Side-chain replacements in a minibinder against a Bacteroidota phage protein

The target is a phage protein from Bacteroidota, or possibly one domain of it: MPQILTQKEVTDLLGSKVGRRRKAIFFGKEIESLKKGEGLLITHKEWKDTTKLKTKPSTYYYNKYNKDSKNKILSIASVVDDYLLTKMV

The starting binder has 67 residues: QRKAISSEEARRYIRGIIQTAADKIEEIRRNNGGDDGSPEVRDQIQIVIRQAIVAVRLVLERARQNQ

The predicted pose of the binder on its target:
């Protein structure tokens, strides 16, 4: 006999497993809080220590934001030992 | 905590910033069929230019800290 689950119940069950596959975007809250044209400055050390990634921020954020968008959502500049992330939209 | 840099290093960084900005602007143009006239495209280009200016100022500040 099929059971009818509410939308909330489905989300909760999926969240316990799917949540791992839908990891939060690194610095995502800071990026979401940026207004168009504003920037976020992150040191290379902060990037490395926080993300533990070997990939560059440009590659990471391309896959998270820009890949599926006609226009660039986030622009990344490497400046000496900082990354400057600028909100495009 | 941020490292100071020499004048020679600063010049190299600034050249790279300018080249990267030019590349980003060209990408914006390609993504919009070469339409540089729309307000949205012009706005995106201006944001890239502003990013480059901020980046140059950060480099110059690092060079000034070495003096």
């Amino acid at each position: 006999m099929p059971q009818i689950l509410t939308q909330k119940e489905v989300t909760d069950l999926l969240g316990s497993k799917v949540g791992r596959r839908r990891k939060a975007i690194f610095f995502g809250k800071e990026i979401e809080s940026l207004k168009k044209g504003e920037g976020l400055l992150i040191t290379h050390k902060e990037w490395k220590d926080t993300t533990k990634l070997k990939t560059k921020p440009s590659t990471y954020y391309y896959n998270k934001y820009n890949k599926d968008s006609k226009n660039k959502i986030l622009s990344i500049a490497s400046v000496v030992d900082d990354y400057l992330l600028t909100k495009m939209v | 905590q941020r490292k100071a840099i020499s004048s020679e290093e600063a010049r190299r960084y600034i050249r790279g910033i300018i080249q990267t900005a030019a590349d980003k602007i060209e990408e914006i143009r390609r993504n919009n069929g070469g339409d540089d006239g729309s307000p949205e495209v012009r706005d995106q280009i201006q944001i890239v230019i502003r990013q480059a200016i901020v980046a140059v100022r950060l480099v110059l500040e690092r060079a000034r800290q070495n003096q």

The site consists of target strands and their adjoining loops. Binder helix 2 lies across the strands, meeting nonpolar target residues L41, A77, V79 and L84 and the polar pair S75 and T86. Helix 1 and the binder's N-terminal loop add further contacts. The target offers lysines K36 and K72 at one end of the site, and V80 with the acidic D81 and D82 at the other. The structures and binding effects described here come from a prediction model, so they are plausible estimates and not measurements. Every replacement is in the binder, and each mutant is made from the best design so far and compared with it.

The first mutant is Q51L+A55Y, in helix 2. Q51 hydrogen-bonds to target S75 and T86 and to the backbone of target S75 and L84, while A55 rests against target V79. The mutant ranks far lower, and no reliable bound arrangement emerges. Leucine cannot make glutamine's hydrogen bonds, and tyrosine may not fit the space of an alanine. Either could be responsible.

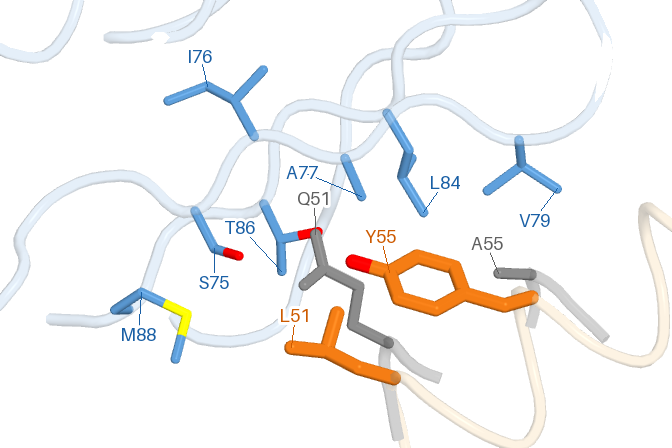
Q51L+A55Y near target S75, V79, L84 and T86, with old side chains in gray, new ones in orange and target residues in blue. Throughout, dashed lines are the polar contacts of just the one model drawn; only those that persist from model to model count as bonds in the text.

In K3R+R62Y, the loop residue K3 only grazes target D81, whereas R62 lies against target V80 and forms salt bridges with target D81 and D82. Computed binding goes down sharply. The binder's placement becomes uncertain, so there are no new contacts to explain the drop or assign it to one replacement.

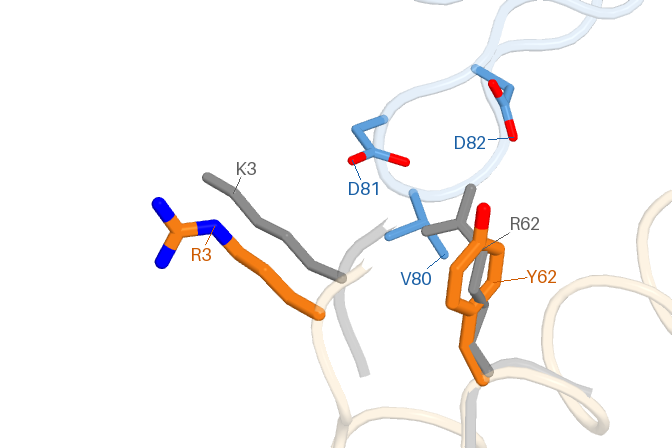
K3R+R62Y overlaid on the earlier pose, beside target V80, D81 and D82.

A55G+V59L alters the alanine that meets target V79 and a valine that brushes target V79 and V80. This pair comes out far behind in the prediction, without a dependable complex. Glycine removes a contacting methyl group and tends to destabilize helices, although crowding by the larger leucine is also possible.

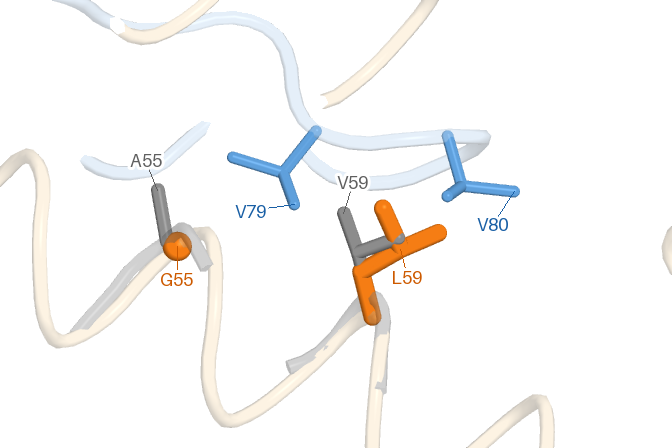
A55G+V59L overlaid on the earlier pose, with target V79 and V80.

R2H+V48F+R62I replaces both arginines that pair with target D82, along with a valine in faint contact with target M88. It is predicted to diminish binding greatly, and the model cannot place the binder with confidence. Removing all the salt bridges to the acidic patch is a plausible cause, as is the bulk added at position 48.

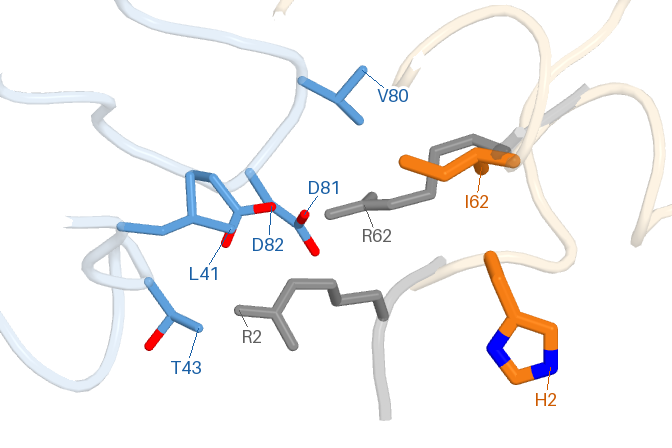
R2H and R62I overlaid on the earlier pose, near target V80, D81 and D82.

Y13W+Q44Y+I47Y changes three packing residues. Y13 touches target V80, Q44 touches target N71 and M88, and I47 sits against target K36, G37 and M88. The mutant ranks much lower and has no trustworthy pose. All three side chains grow, so one or more may exceed the room available.

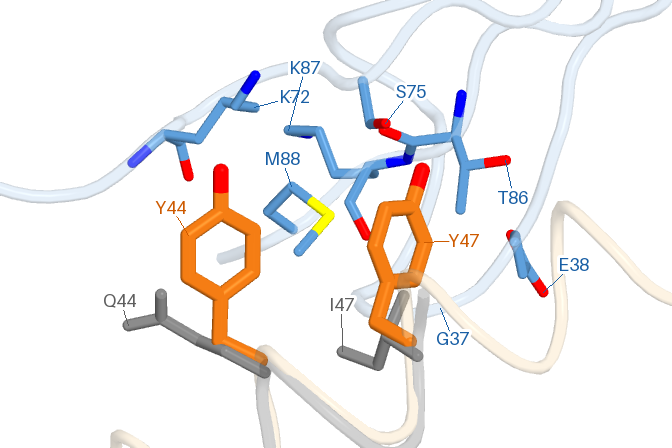
Q44Y and I47Y overlaid on the earlier pose, near target G37, K72 and M88.

In R2F+V54F, phenylalanines replace the loop arginine paired with target D82 and the valine resting on target L84. Computed binding falls steeply, leaving the geometry of the complex unresolved. A lost charge pair, an oversized ring on the contact face of helix 2, or both could account for this.

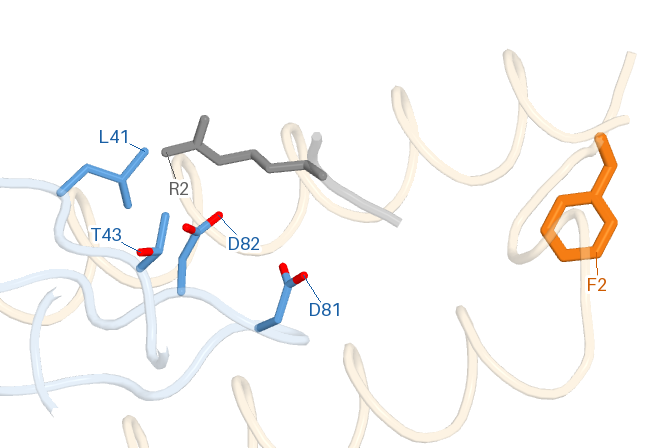
R2F overlaid on the earlier pose, with target L41, T43, D81 and D82.

E27R+I47V involves the helix 1 glutamate that forms a salt bridge with target K72, and the isoleucine beside target K36, G37 and M88. The prediction puts it far behind, with no settled binding mode. Arginine presumably turns attraction to the lysine into repulsion, while valine offers one carbon less for packing.

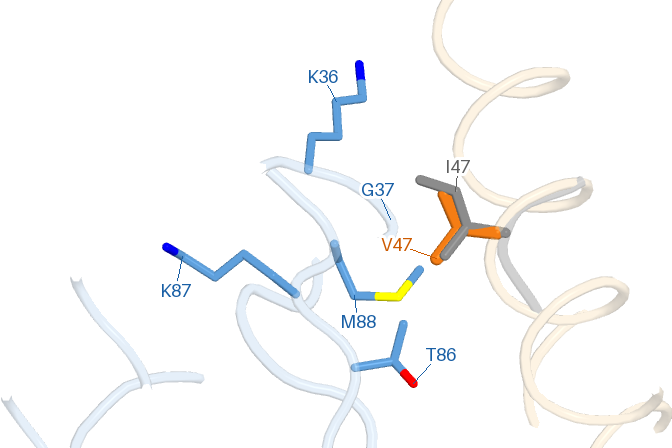
I47V overlaid on the earlier pose, near target K36, G37 and M88.

K3M+Q51N changes the lysine at the fringe of target D81 and the glutamine bonded to target S75, L84 and T86. It ranks far lower, so the starting sequence remains the best design so far. No reliable contacts can be read. Asparagine keeps the amide but is one methylene shorter and may not reach all the same partners, though the effect of K3M cannot be separated out.

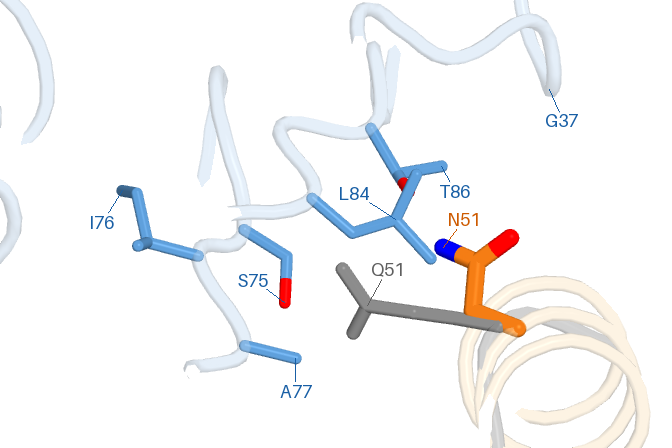
Q51N overlaid on the earlier pose, among target S75, A77, L84 and T86.

K3R+Y13H replaces the same lysine near target D81 and the tyrosine that leans on target V80. This mutant ranks higher, and both replacements are carried forward. H13 still packs against target V80, and R3 lightly touches target V80 and D81. Such similar contacts do not explain the gain.

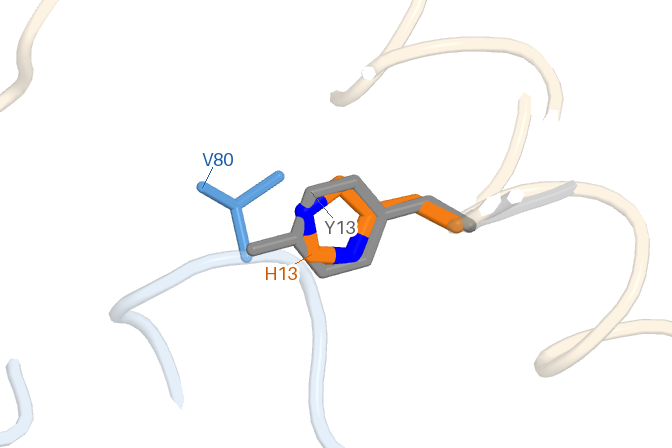
Y13H beside target V80.

In K24N+V54P, the original lysine hydrogen-bonds to target S75 and the backbone of target I76, and the valine contacts target L84. Computed binding goes down by a wide margin, and the binder finds no convincing position. Proline probably disrupts helix 2, and asparagine is likely too short to reach the strand as lysine does.

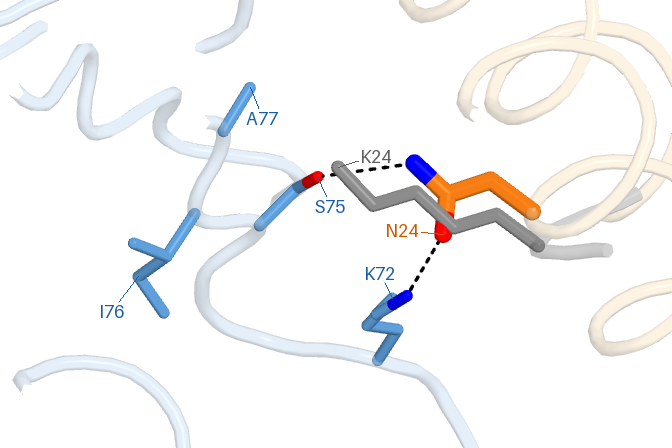
K24N near target K72, S75, I76 and A77.

R3K+I17Y alters two marginal contacts, those of R3 with target V80 and D81 and of I17 with target S78. The mutant comes out behind in the prediction and is set aside. Yet Y17 packs against target V79 and hydrogen-bonds to the backbone of target V80, K3 makes a backbone hydrogen bond with target D81, and binder D43 gains packing against target K36. These additions leave the decline unexplained, and they show that more contacts need not mean a higher rank.

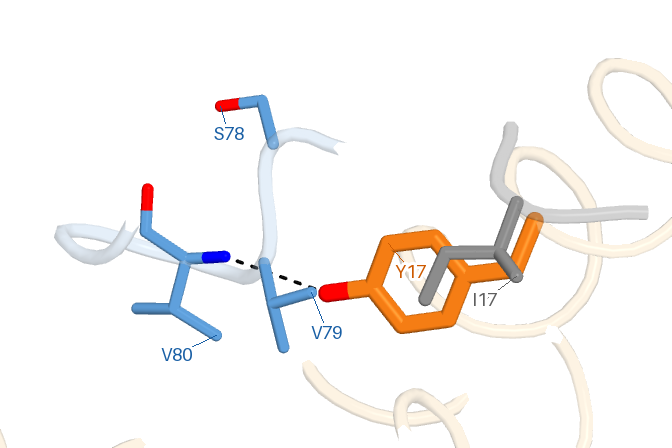
I17Y with target S78, V79 and V80.

Q19R+Q44L replaces two glutamines. Q19 has no persistent contact with the target, and Q44, in the best design so far, touches target M88. The pair is predicted to boost binding, and both replacements are kept. L44 packs against target N71 as well as M88, binder N32 gains a hydrogen bond to target N71, and R19 finds no steady partner. Leucine plausibly suits the nonpolar methionine better than glutamine does, but an indirect contribution from R19 cannot be excluded.

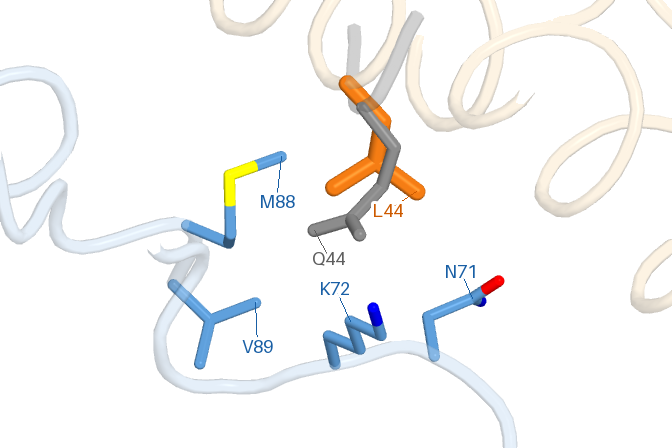
Q44L near target N71, K72, M88 and V89.

L44R+R62L exchanges that leucine, lying on target N71 and M88, and the arginine that engages target V80, D81 and D82. The result ranks far lower, with no credible docked structure. Position 44 now brings a positive charge near target K72, and leucine at 62 offers the aspartates no polar partner. Either change may be costly.

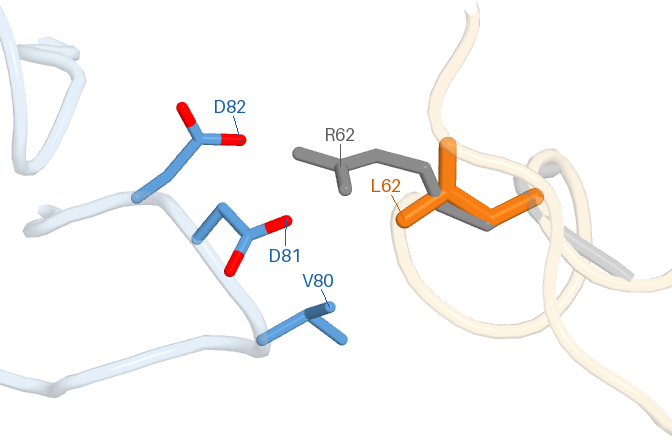
R62L overlaid on the earlier pose, beside target V80, D81 and D82.

In I17S+V48A+L58R, I17 has no steady target contact, V48 skims target M88, and L58 packs against target L41 and V79. Computed binding drops heavily, and the pose is uncertain. Placing a charge on the nonpolar patch under position 58 is a likely cause, although the two smaller side chains could also loosen the binder's own fold.

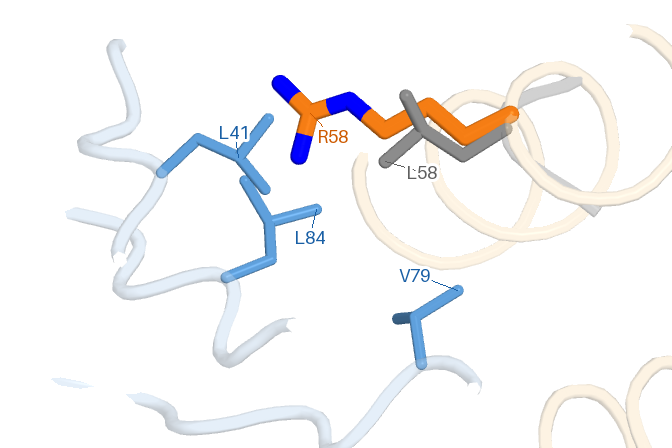
L58R overlaid on the earlier pose, with target L41, V79 and L84.

N32Q+Q51N+V54W changes the asparagine bonded to target N71, the glutamine bonded to target S75, L84 and T86, and the valine on target L84. It comes out far behind in the prediction. Q32 keeps its hydrogen bond and W54 packs against target G39 and L84, but N51 hydrogen-bonds only to target T86. Elsewhere, binder K24 loses its bond to the backbone of target I76, and binder L44 and R62 lose their packing on target N71 and V80, respectively. This fits the idea that asparagine is too short at 51, while the bulky tryptophan may also shift the binder.

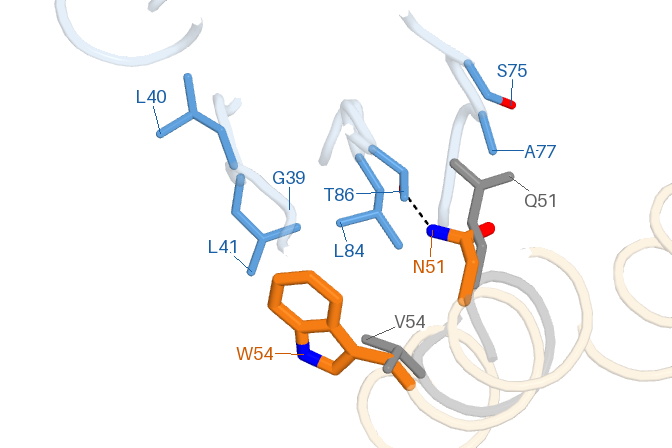
Q51N and V54W among target G39, S75, L84 and T86.

Q46R+R50L+R62Y lies wholly in helix 2. Q46 has no lasting target contact, R50 just reaches target G37, and R62 touches target V80 and pairs with target D81 and D82. Computed binding goes up, and all three replacements are retained. Y62 packs against target V80 and D81 and hydrogen-bonds to target D82 and the backbone of D81. R46 and L50 engage the target as little as their predecessors, and binder R2 loses its packing on target D82 but keeps the salt bridge.

A ring with a hydroxyl group seems suited to this mixed nonpolar and acidic patch, although no mutant isolates its effect. Indeed, R3 and Y62, both present here, rank far lower when introduced together into the starting sequence. Their value apparently depends on the other replacements.

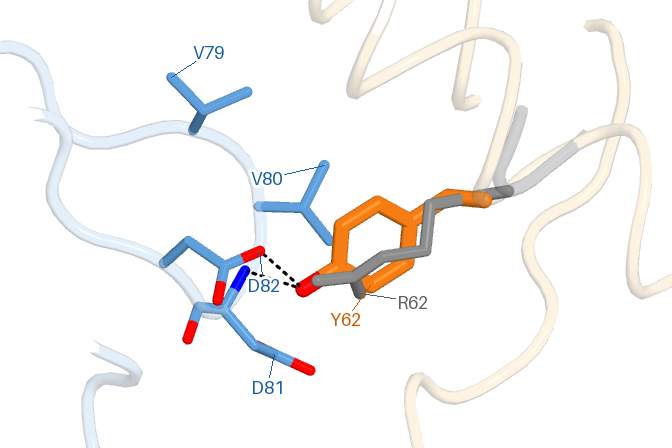
R62Y beside target V79, V80, D81 and D82.

The best design overall carries K3R+Y13H+Q19R+Q44L+Q46R+R50L+R62Y. It ranks far higher than the start, and its interface is predicted with confidence. Its sequence is: QRRAISSEEARRHIRGIIRTAADKIEEIRRNNGGDDGSPEVRDLIRIVILQAIVAVRLVLEYARQNQ

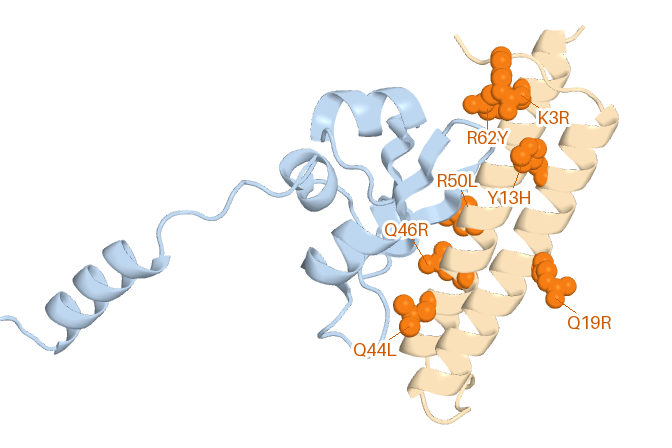
The whole final complex, with the target in pale blue, the binder in pale orange and side chains that differ from the start as orange spheres.

Against this target, the predictions favor a helix with glutamine at position 51, long enough to hydrogen-bond to target S75, T86 and the strand backbone. Around it they favor small or medium nonpolar side chains: L44 and I47 by target M88, V54 on target L84, A55 on target V79, and L58 on target L41 and V79. Polar binder residues complete the lysine-bearing end of the site, where E27 and D43 pair with target K72 and K36, N31 and N32 bond to the loop holding target K70 and N71, and K24 reaches target S75 and I76. At the acidic end, binder R2 and R3 form salt bridges with target D82 and D81 in the final model, and binder I5 and H13 cover target V80. Position 62 appears to need both packing and polar bonding, which arginine supplies and tyrosine can supply in a suitable sequence.

The predictions disfavor mutants that shorten Q51 or remove its amide, put large aromatic rings at 47, 48, 54 or 55, or introduce glycine or proline into helix 2. They also disfavor those with arginine at 27, 44 or 58, a purely aliphatic residue at 62, or the loss of R2 or K24. Because every mutant combines replacements, these preferences are better supported as an overall pattern than at any single position.